The target is an HPr domain-containing protein.

Target sequence: MKERKIRLQSVEDAKNFVKVTTECDFDVDLCDNSIIIDAKSIIGVLSMDLRHVLMVRYYGENEALEAFLDNHMNGIVKIA

Starting nanobody, numbered sequentially along the chain: QVQLVESGGGLVQPGGSLRLSCAASGFTGSDRAMYWVRQPPGKGLEWVSGINTRTGLIIYADSVEGRFTIIRDNDKKMVYLQMTSLKTEDTAVYYCAKGVVGPDGRVNFYEGQGTQVTVSS

This is the structural model for those sequences.
């Protein structure tokens, strides 16, 4: 299980995120504390509070997803 | 019991306008989203517009942006879709949907039975 913090700073970020997650052959969740949505659903992603730092949770590997997550860390320091 | 009831569909000429309404009742828990989807004749469902009910953030499908407006009235538990500059391609059954946080923390989505919009000259 991988967990990555991201911030989606615009509607365009949210649309691009879903395009990337939809190409994954594994489930991807988007979480904010106890709230969980299917990250492959644009309406689900829209339902999150995008002003918050969100958690992306998945089991698998996809290069486009990893690149997207790296580009949208928005200054958040990873803590191992 | 939860219920979503759409209304306001009808026959309209190209270039015309129409306002769809959706009444929500019986929902408990935290609201997260209201949205509209549509099903054109002989095609699958396609997403039209949505609103985050906590933040007010609104998103539109590219095909309707600039022509359709989603409007929410929290006091009346209503959401509307104001459609303008209608095209024959907008002909579809329009469904209202609502996202609500379930007991496991997942957002569950509920849909109504739909209202027919026909755009024809």
């Amino acid at each position: 299980m991988k967990e990555r913090k991201i911030r989606l700073q615009s509607v365009e970020d949210a649309k691009n995120f879903v395009k990337v997650t939809t190409e994954c052959d594994f489930d991807v969740d988007l979480c904010d504390n106890s709230i969980i949505i299917d990250a492959k659903s644009i309406i689900g992603v829209l339902s999150m509070d995008l002003r918050h730092v969100l958690m992306v949770r998945y089991y698998g590997e996809n290069e486009a997803l990893e690149a997207f997550l790296d580009n949208h860390m928005n200054g958040i320091v990873k803590i191992a | 019991q939860v219920q979503l009831v759409e209304s306001g569909g009808g026959l309209v000429q190209p270039g015309g306008s129409l306002r769809l309404s959706c009444a929500a009742s019986g929902f408990t828990g935290s609201d997260r989203a209201m949205y509209w989807v549509r099903q054109p004749p002989g095609k699958g469902l396609e997403w039209v517009s949505g609103i985050n009910t906590r933040t007010g953030l609104i998103i539109y499908a590219d095909s309707v942006e600039g022509r359709f407006t989603i409007i929410r009235d929290n006091d009346k538990k209503m959401v509307y879709l104001q459609m303008t500059s209608l095209k024959t391609e907008d002909t579809a059954v329009y469904y209202c949907a609502k996202g609500v946080v379930g007991p496991d923390g997942r957002v569950n989505f509920y849909e109504g039975q739909g209202t027919q919009v026909t755009v024809s000259s």

Every structure and every shift in binding described here comes from a computational model judging predicted interfaces, with nothing measured.

## Mutant 1

Does Asn52Tyr, which puts an aromatic ring in place of a small amide in the binder's CDR2 loop, improve the starting design?

Result: The mutant ranks lower, so the start remains the running best. Neither design can be placed reliably on the target, which leaves no contacts to explain the drop.

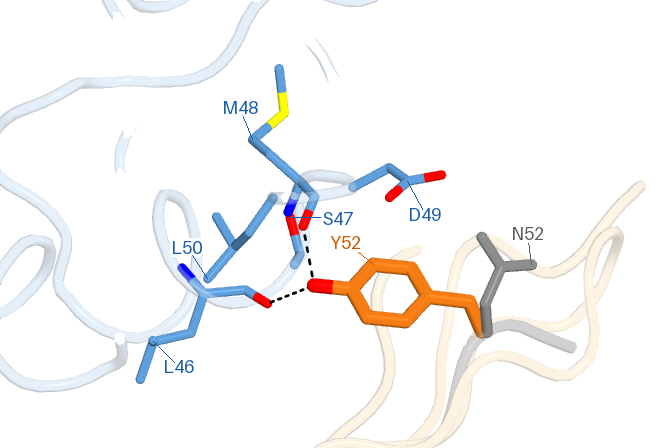
Asn52Tyr near target Leu46, Ser47 and Asp49, with the old binder overlaid on the new pose, the old side chain gray, the new one orange and target residues blue. In every panel, a dashed line is a polar contact in that particular model; some don't hold up in repeat predictions, and the text doesn't count them.

## Mutant 2

What happens when Gly105Ala + Val107Pro restricts the backbone of the binder's CDR3 loop?

Result: The pair is predicted to be damaging. Alanine and proline each allow fewer backbone shapes than the residues they replace, but with the binding mode uncertain before and after, stiffness is only a possible cause.

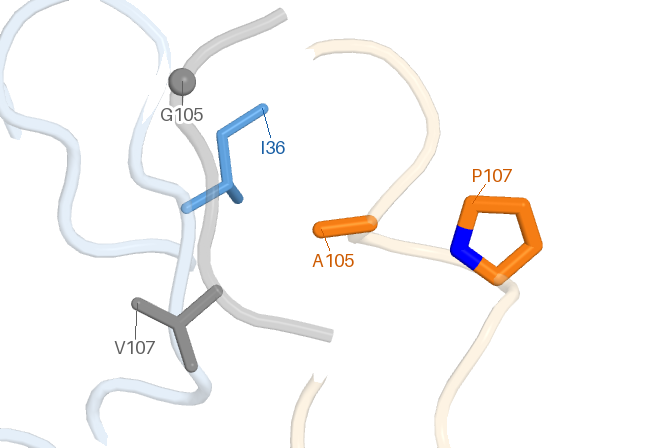
Gly105Ala + Val107Pro beside target Ile36, with the old binder overlaid on the new pose.

## Mutant 3

Leu57Ser + Val101Lys makes one hydrophobic binder residue polar in CDR2 and another charged in CDR3. How does the design respond?

Result: It is predicted to bind more weakly than the start. There is still no dependable picture of the complex, and the two changes cannot be judged separately.

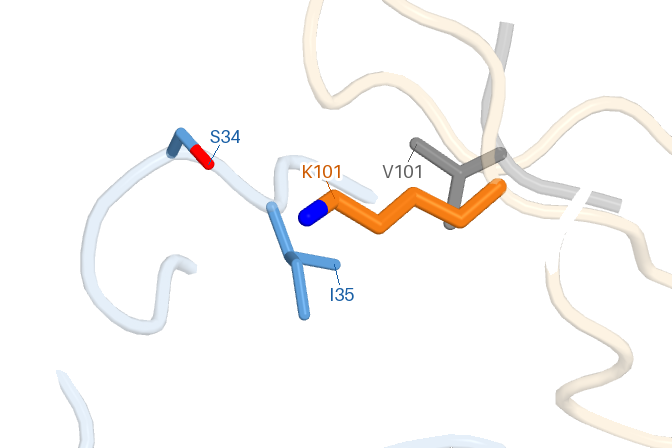
Val101Lys with target Ser34 and Ile35.

## Mutant 4

Gly50Lys + Arg106Ser adds a positive charge at the base of the binder's CDR2 and removes one from CDR3. Does moving the charge matter?

Result: This mutant ranks below the start. Its position on the target is also unresolved, so no particular interaction can be blamed.

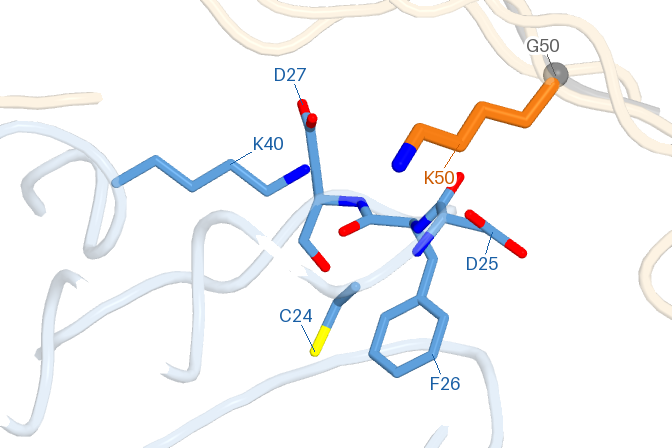
Gly50Lys near target Asp25, Phe26, Asp27 and Lys40, with the old binder overlaid on the new pose.

## Mutant 5

What does Ile58Thr do, keeping a branched side chain at the end of the binder's CDR2 while adding a hydroxyl?

Result: The change is predicted to be tolerated, ranking about level with the start, which stays the running best. Neither design has a trustworthy pose, so this says little about the position's role.

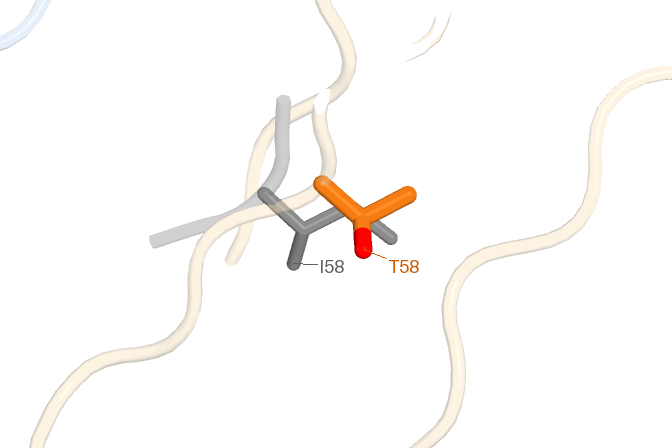
Ile58Thr, with no target residue near enough to be drawn.

## Mutant 6

Tyr35Phe removes a hydroxyl from the ring just after the binder's CDR1. What effect does that have?

Result: The mutant ranks far higher, and Tyr35Phe is carried forward in the new running best. The complex now has a well-defined pose, with binder Phe35 resting against Ile43 and Leu46 on a target helix. Those hydrocarbon side chains cannot form hydrogen bonds, so they plausibly suit a plain ring better than one with a polar tip.

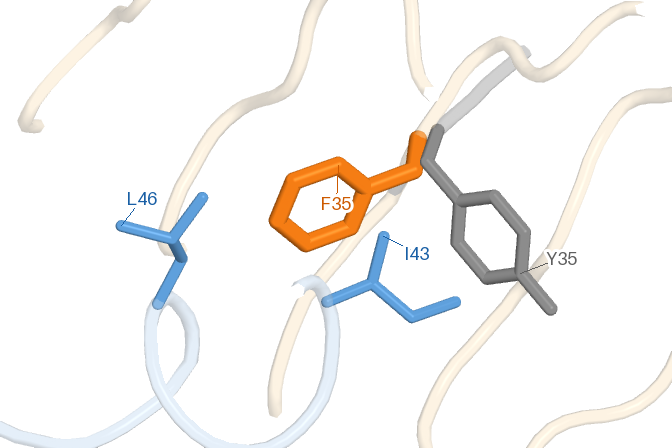
Tyr35Phe with target Ile43 and Leu46.

## Mutant 7

How does the binder fare with Phe35Tyr + Arg106Phe, which restores the hydroxyl and trades a CDR3 charge for a ring?

Result: It is predicted to bind far more weakly. In the running best, binder Phe35 lies against target Ile43 and Leu46, and binder Arg106 forms a salt bridge with Asp29 on a target strand. The mutant alters both sites and can no longer be placed reliably. Either change, or both, could be responsible.

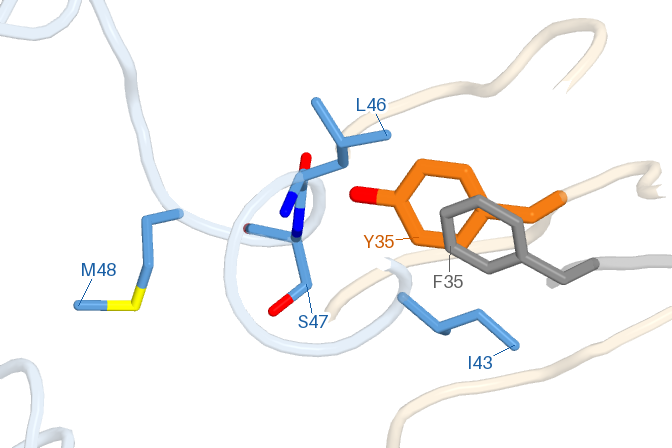
Phe35Tyr with target Ile43, Leu46, Ser47 and Met48.

## Mutant 8

Ile59Tyr + Gly105Met enlarges two binder residues, one just beyond CDR2 and one in CDR3. What comes of the extra bulk?

Result: The pair is predicted to be advantageous, and both changes enter the running best. Binder Tyr59 keeps isoleucine's contact with target Leu46 and also reaches target Val11. Binder Met105 touches target Ser34 while retaining the backbone hydrogen bond to target Ile36.

Elsewhere, binder Trp47 meets target Val11, and binder Asn52 gains a hydrogen bond to the backbone of target Leu46 and a contact with target Ser47. Broader coverage of the hydrophobic surface may explain the gain, though neither change can be credited alone.

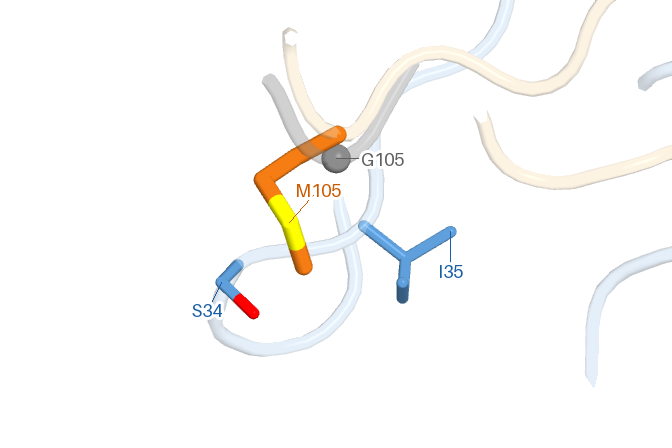
Gly105Met with target Ser34 and Ile35.

## Mutant 9

What follows from Met105Gly + Phe109Trp, which returns one CDR3 position to glycine and widens the ring at another?

Result: This mutant is predicted to bind more tightly and becomes the running best, carrying Phe35, Tyr59 and Trp109. Binder Phe109 covers target Ile43 and Gly44, and tryptophan extends that coverage to target Ser47. Because Gly44 has no side chain, the helix may offer room for a broad, flat ring.

Binder Gly105 gives up target Ser34 but keeps its backbone bond to target Ile36. Binder Arg32 gains contact with target Ile35, while binder Trp47 loses target Val11. The improvement belongs to the two changes together.

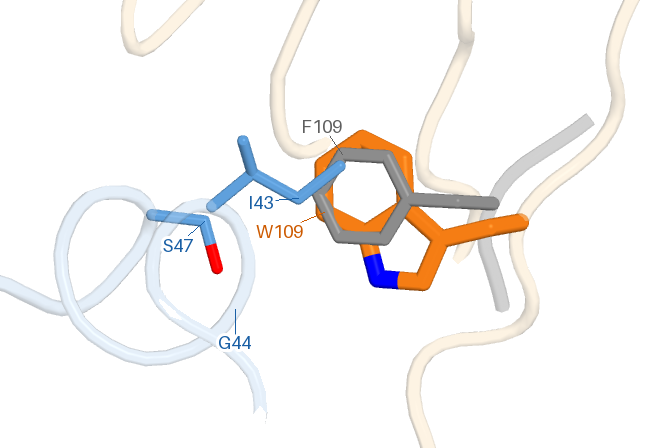
Phe109Trp with target Ile43, Gly44 and Ser47.

## Mutant 10

Phe35Ile + Tyr59Trp replaces one binder ring with a branched chain and enlarges another. How does that trade work out?

Result: The design ranks far below the running best. The binder's new Ile35 touches target Ile43 but no longer Leu46, and binder Trp59 meets the same target residues as tyrosine, Val11 and Leu46. Binder Arg32 also parts from the target's Ile35. Thinner packing on the helix is a reasonable suspect, but the changes are not tested separately.

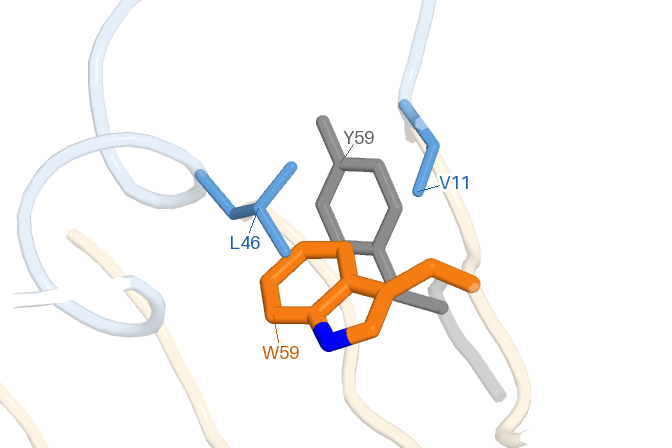
Tyr59Trp with target Val11 and Leu46.

## Mutant 11

With Tyr59 and Trp109 now in the binder, what does Phe35Tyr do on its own?

Result: The change is predicted to be severely damaging. Binder Tyr35 keeps target Ile43 but loses Leu46. This mirrors mutant 6 and isolates the hydroxyl as the cause. Its bulk, or the cost of burying a polar group, may stop the ring from settling against both side chains.

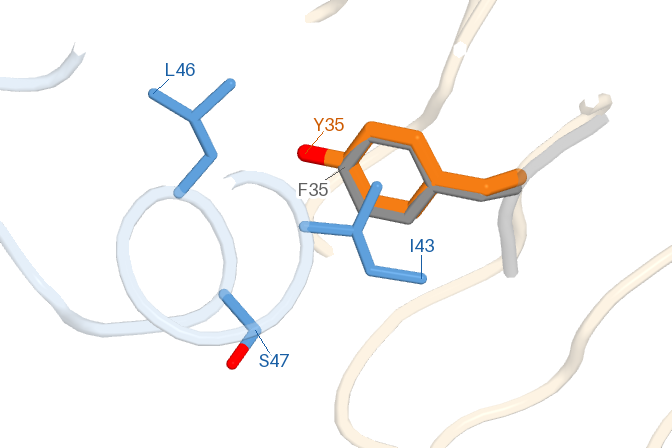
Phe35Tyr with target Ile43, Leu46 and Ser47.

## Mutant 12

What if Phe35Trp + Gly105Val gives the binder a larger ring after CDR1 and a branched side chain in CDR3?

Result: Predicted binding is far weaker. Binder Trp35 still touches target Ile43 and Leu46 and adds a hydrogen bond to the Ile43 backbone. Binder Val105 keeps the backbone bond to target Ile36 and adds packing against target Ser34 and Ile36.

The contact that disappears, binder Arg32 with target Ile35, hardly explains so large a fall. Crowding or loop strain is possible, and added contacts clearly do not guarantee a higher rank.

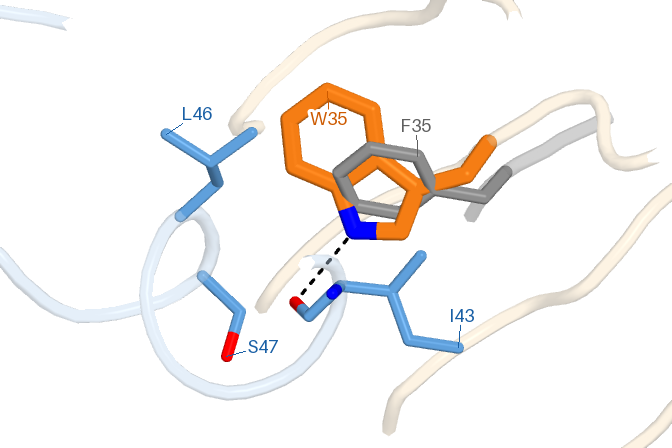
Phe35Trp with target Ile43, Leu46 and Ser47.

## Mutant 13

Trp109Gln exchanges a large CDR3 ring for a flexible amide. How does the binder take it?

Result: The mutant ranks far lower. Binder Trp109 spans target Ile43, Gly44 and Ser47, and with glutamine there the whole pose becomes uncertain. Glutamine can form hydrogen bonds, but it lacks the wide nonpolar face that this stretch of helix appears to favor.

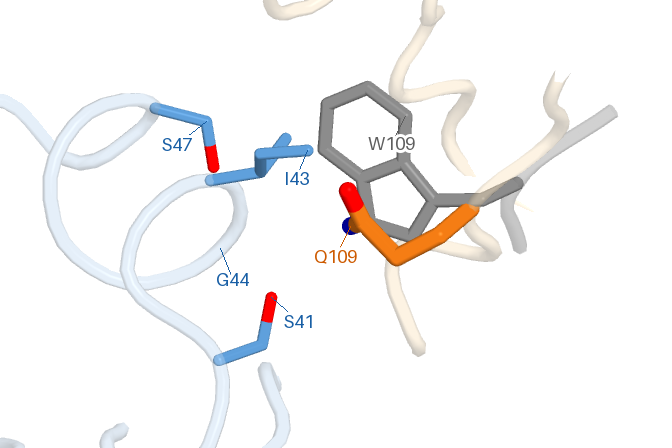
Trp109Gln with target Ser41, Ile43, Gly44 and Ser47.

## Mutant 14

Phe35Leu + Asn52Ser shrinks two binder side chains while keeping one hydrophobic and the other polar. What is the effect?

Result: Together they are predicted to be very damaging. In the running best, binder Phe35 covers target Ile43 and Leu46, while binder Asn52 touches target Ser47 and hydrogen-bonds to its backbone. The mutant has no reliable placement. Shape and reach may matter as much as chemical class, although each change's share is unknown.

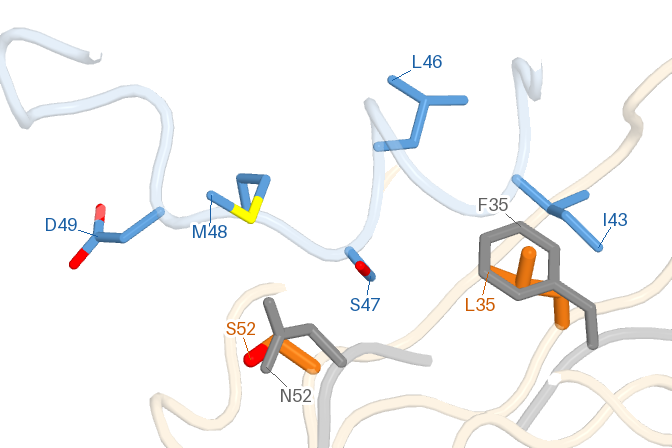
Phe35Leu + Asn52Ser with target Ile43, Leu46, Ser47, Met48 and Asp49.

## Mutant 15

What does reversing a charge in the binder's CDR1, through Arg32Glu, do to the design?

Result: It is predicted to bind much more weakly, and its pose is no longer clear. Binder Arg32 lies along target Ile35 and hydrogen-bonds to the backbone of target Ser47. Glutamate is shorter and cannot donate a hydrogen bond to a backbone carbonyl. Repulsion from nearby target Asp49 may add to the cost.

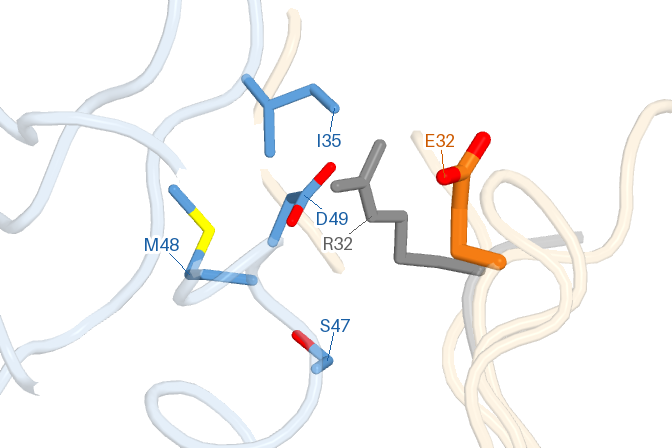
Arg32Glu with target Ile35, Ser47, Met48 and Asp49.

## Mutant 16

Arg32Ile + Phe35Gln makes a charged binder position hydrophobic and a hydrophobic one polar. Where does this leave the design?

Result: It ranks lower than the running best. Binder Ile32 only grazes target Ile35 and Ser47. Binder Gln35 touches target Ile43 and hydrogen-bonds to its backbone, but loses target Leu46.

The wider interface shifts too. Binder Trp47 gains target Val11, and binder Leu57 gains target Asp49 and Arg51. Meanwhile, binder Thr55 leaves target Asp49, binder Tyr59 leaves target Leu46, and the salt bridge from binder Asp62 to target Lys15 breaks. The new contacts may partly compensate, since the drop is milder than for other mutants that replace Phe35.

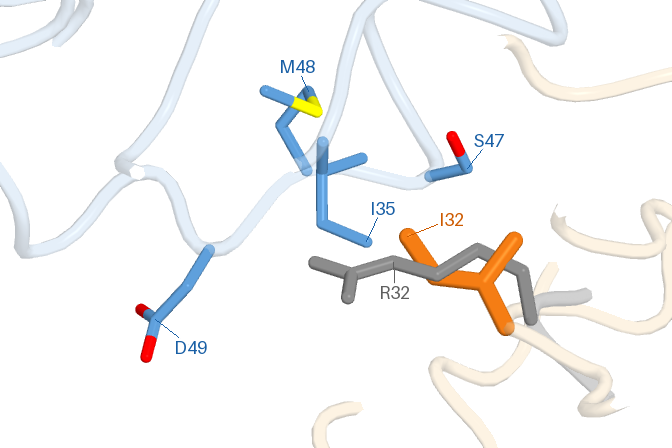
Arg32Ile with target Ile35, Ser47, Met48 and Asp49.

## Mutant 17

How does Arg106Leu, a hydrophobic replacement for a charged residue in the binder's CDR3, affect the ranking?

Result: The mutant falls far below the running best. Leucine cannot reproduce the salt bridge between binder Arg106 and target Asp29, and no dependable pose remains. Since this change comes alone, it suggests that the charge pair helps hold CDR3 against the target's strands.

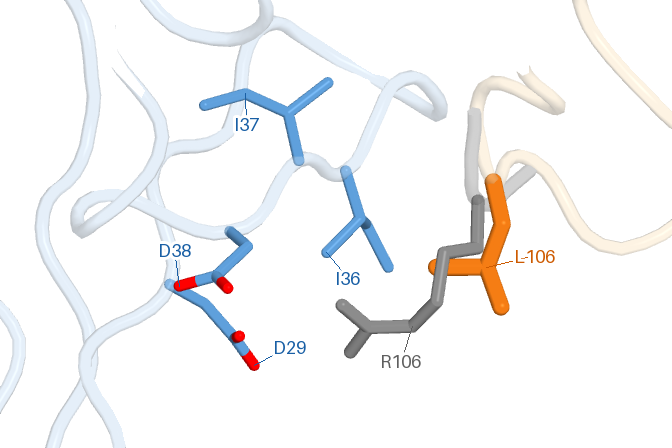
Arg106Leu with target Asp29, Ile36, Ile37 and Asp38.

## Mutant 18

Tyr59Phe + Gly105Ala takes a hydroxyl off one binder ring and adds a methyl group to CDR3. Do such small changes register?

Result: The pair is predicted to weaken binding. Binder Phe59 still meets target Val11 and Leu46, and binder Ala105 keeps the backbone bond to target Ile36, so the local contacts do not explain the drop. Binder Arg32 does lose target Ile35, as it does with valine at binder position 105, which may point to a subtle shift of the loops.

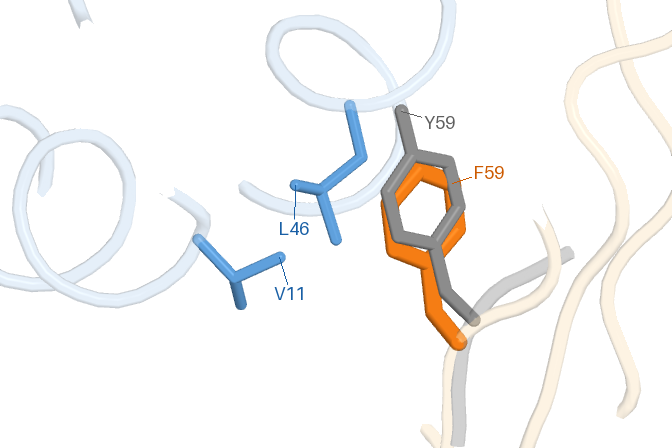
Tyr59Phe with target Val11 and Leu46.

## Mutant 19

What happens when Tyr59Arg + Trp109Val replaces two binder rings with a long charged chain and a short hydrophobic one?

Result: The mutant ranks far lower and cannot be positioned with confidence. It gives up binder Tyr59, which covers target Val11 and Leu46, and binder Trp109, which covers target Ile43, Gly44 and Ser47. Arginine probably suits the first patch poorly and valine may be too small for the second, but their effects cannot be separated.

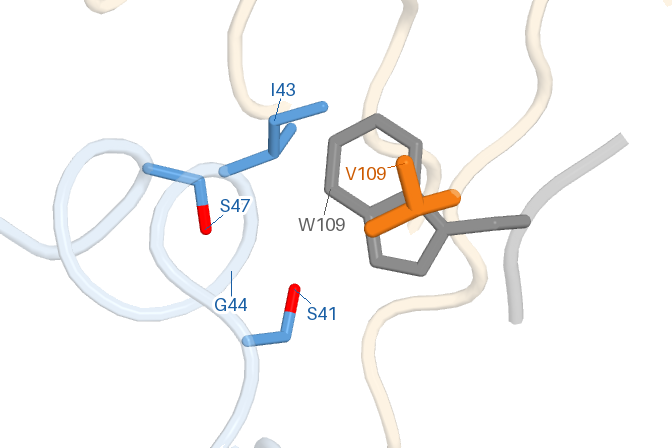
Trp109Val with target Ser41, Ile43, Gly44 and Ser47.

## What the predictions favor

The best design overall is mutant 9, which differs from the start by Tyr35Phe + Ile59Tyr + Phe109Trp. It ranks far higher than the start and has a confidently predicted interface.

Final sequence: QVQLVESGGGLVQPGGSLRLSCAASGFTGSDRAMFWVRQPPGKGLEWVSGINTRTGLIYYADSVEGRFTIIRDNDKKMVYLQMTSLKTEDTAVYYCAKGVVGPDGRVNWYEGQGTQVTVSS

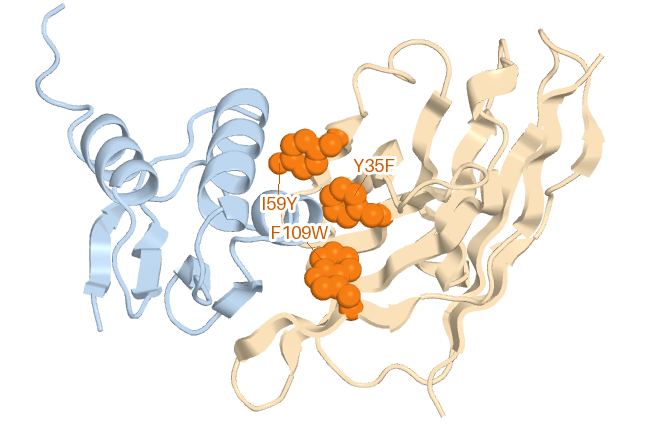
The whole final complex, with the target pale blue, the binder pale orange and the side chains that differ from the start as orange spheres.

The predictions favor aromatic side chains over the target's helical surface. The clearest preference is phenylalanine at binder position 35, against target Ile43 and Leu46. Binder Trp109 covers target Ile43, Gly44 and Ser47, and binder Tyr59 bridges target Val11 and Leu46, though each of these arrives alongside another change. The binder's framework Trp47 adds packing against target Ile42, Ile43 and Leu46.

Around this core, the predictions favor specific polar partners: binder Arg106 for target Asp29, and binder Arg32 to lie along target Ile35 and bond to the backbone of target Ser47. The best design also pairs binder Asn52 with target Ser47 and binder Asp62 with target Lys15. Binder Gly105 and Val107 hold target Ile36 through backbone hydrogen bonds, which need no side chain at position 105.

The predictions argue against adding a hydroxyl at binder position 35, and every mutant that replaces Phe35, whether with a larger, aliphatic or polar residue, ranks lower. They also disfavor losing the ring at binder position 109, removing the positive charge at 106 or reversing it at 32.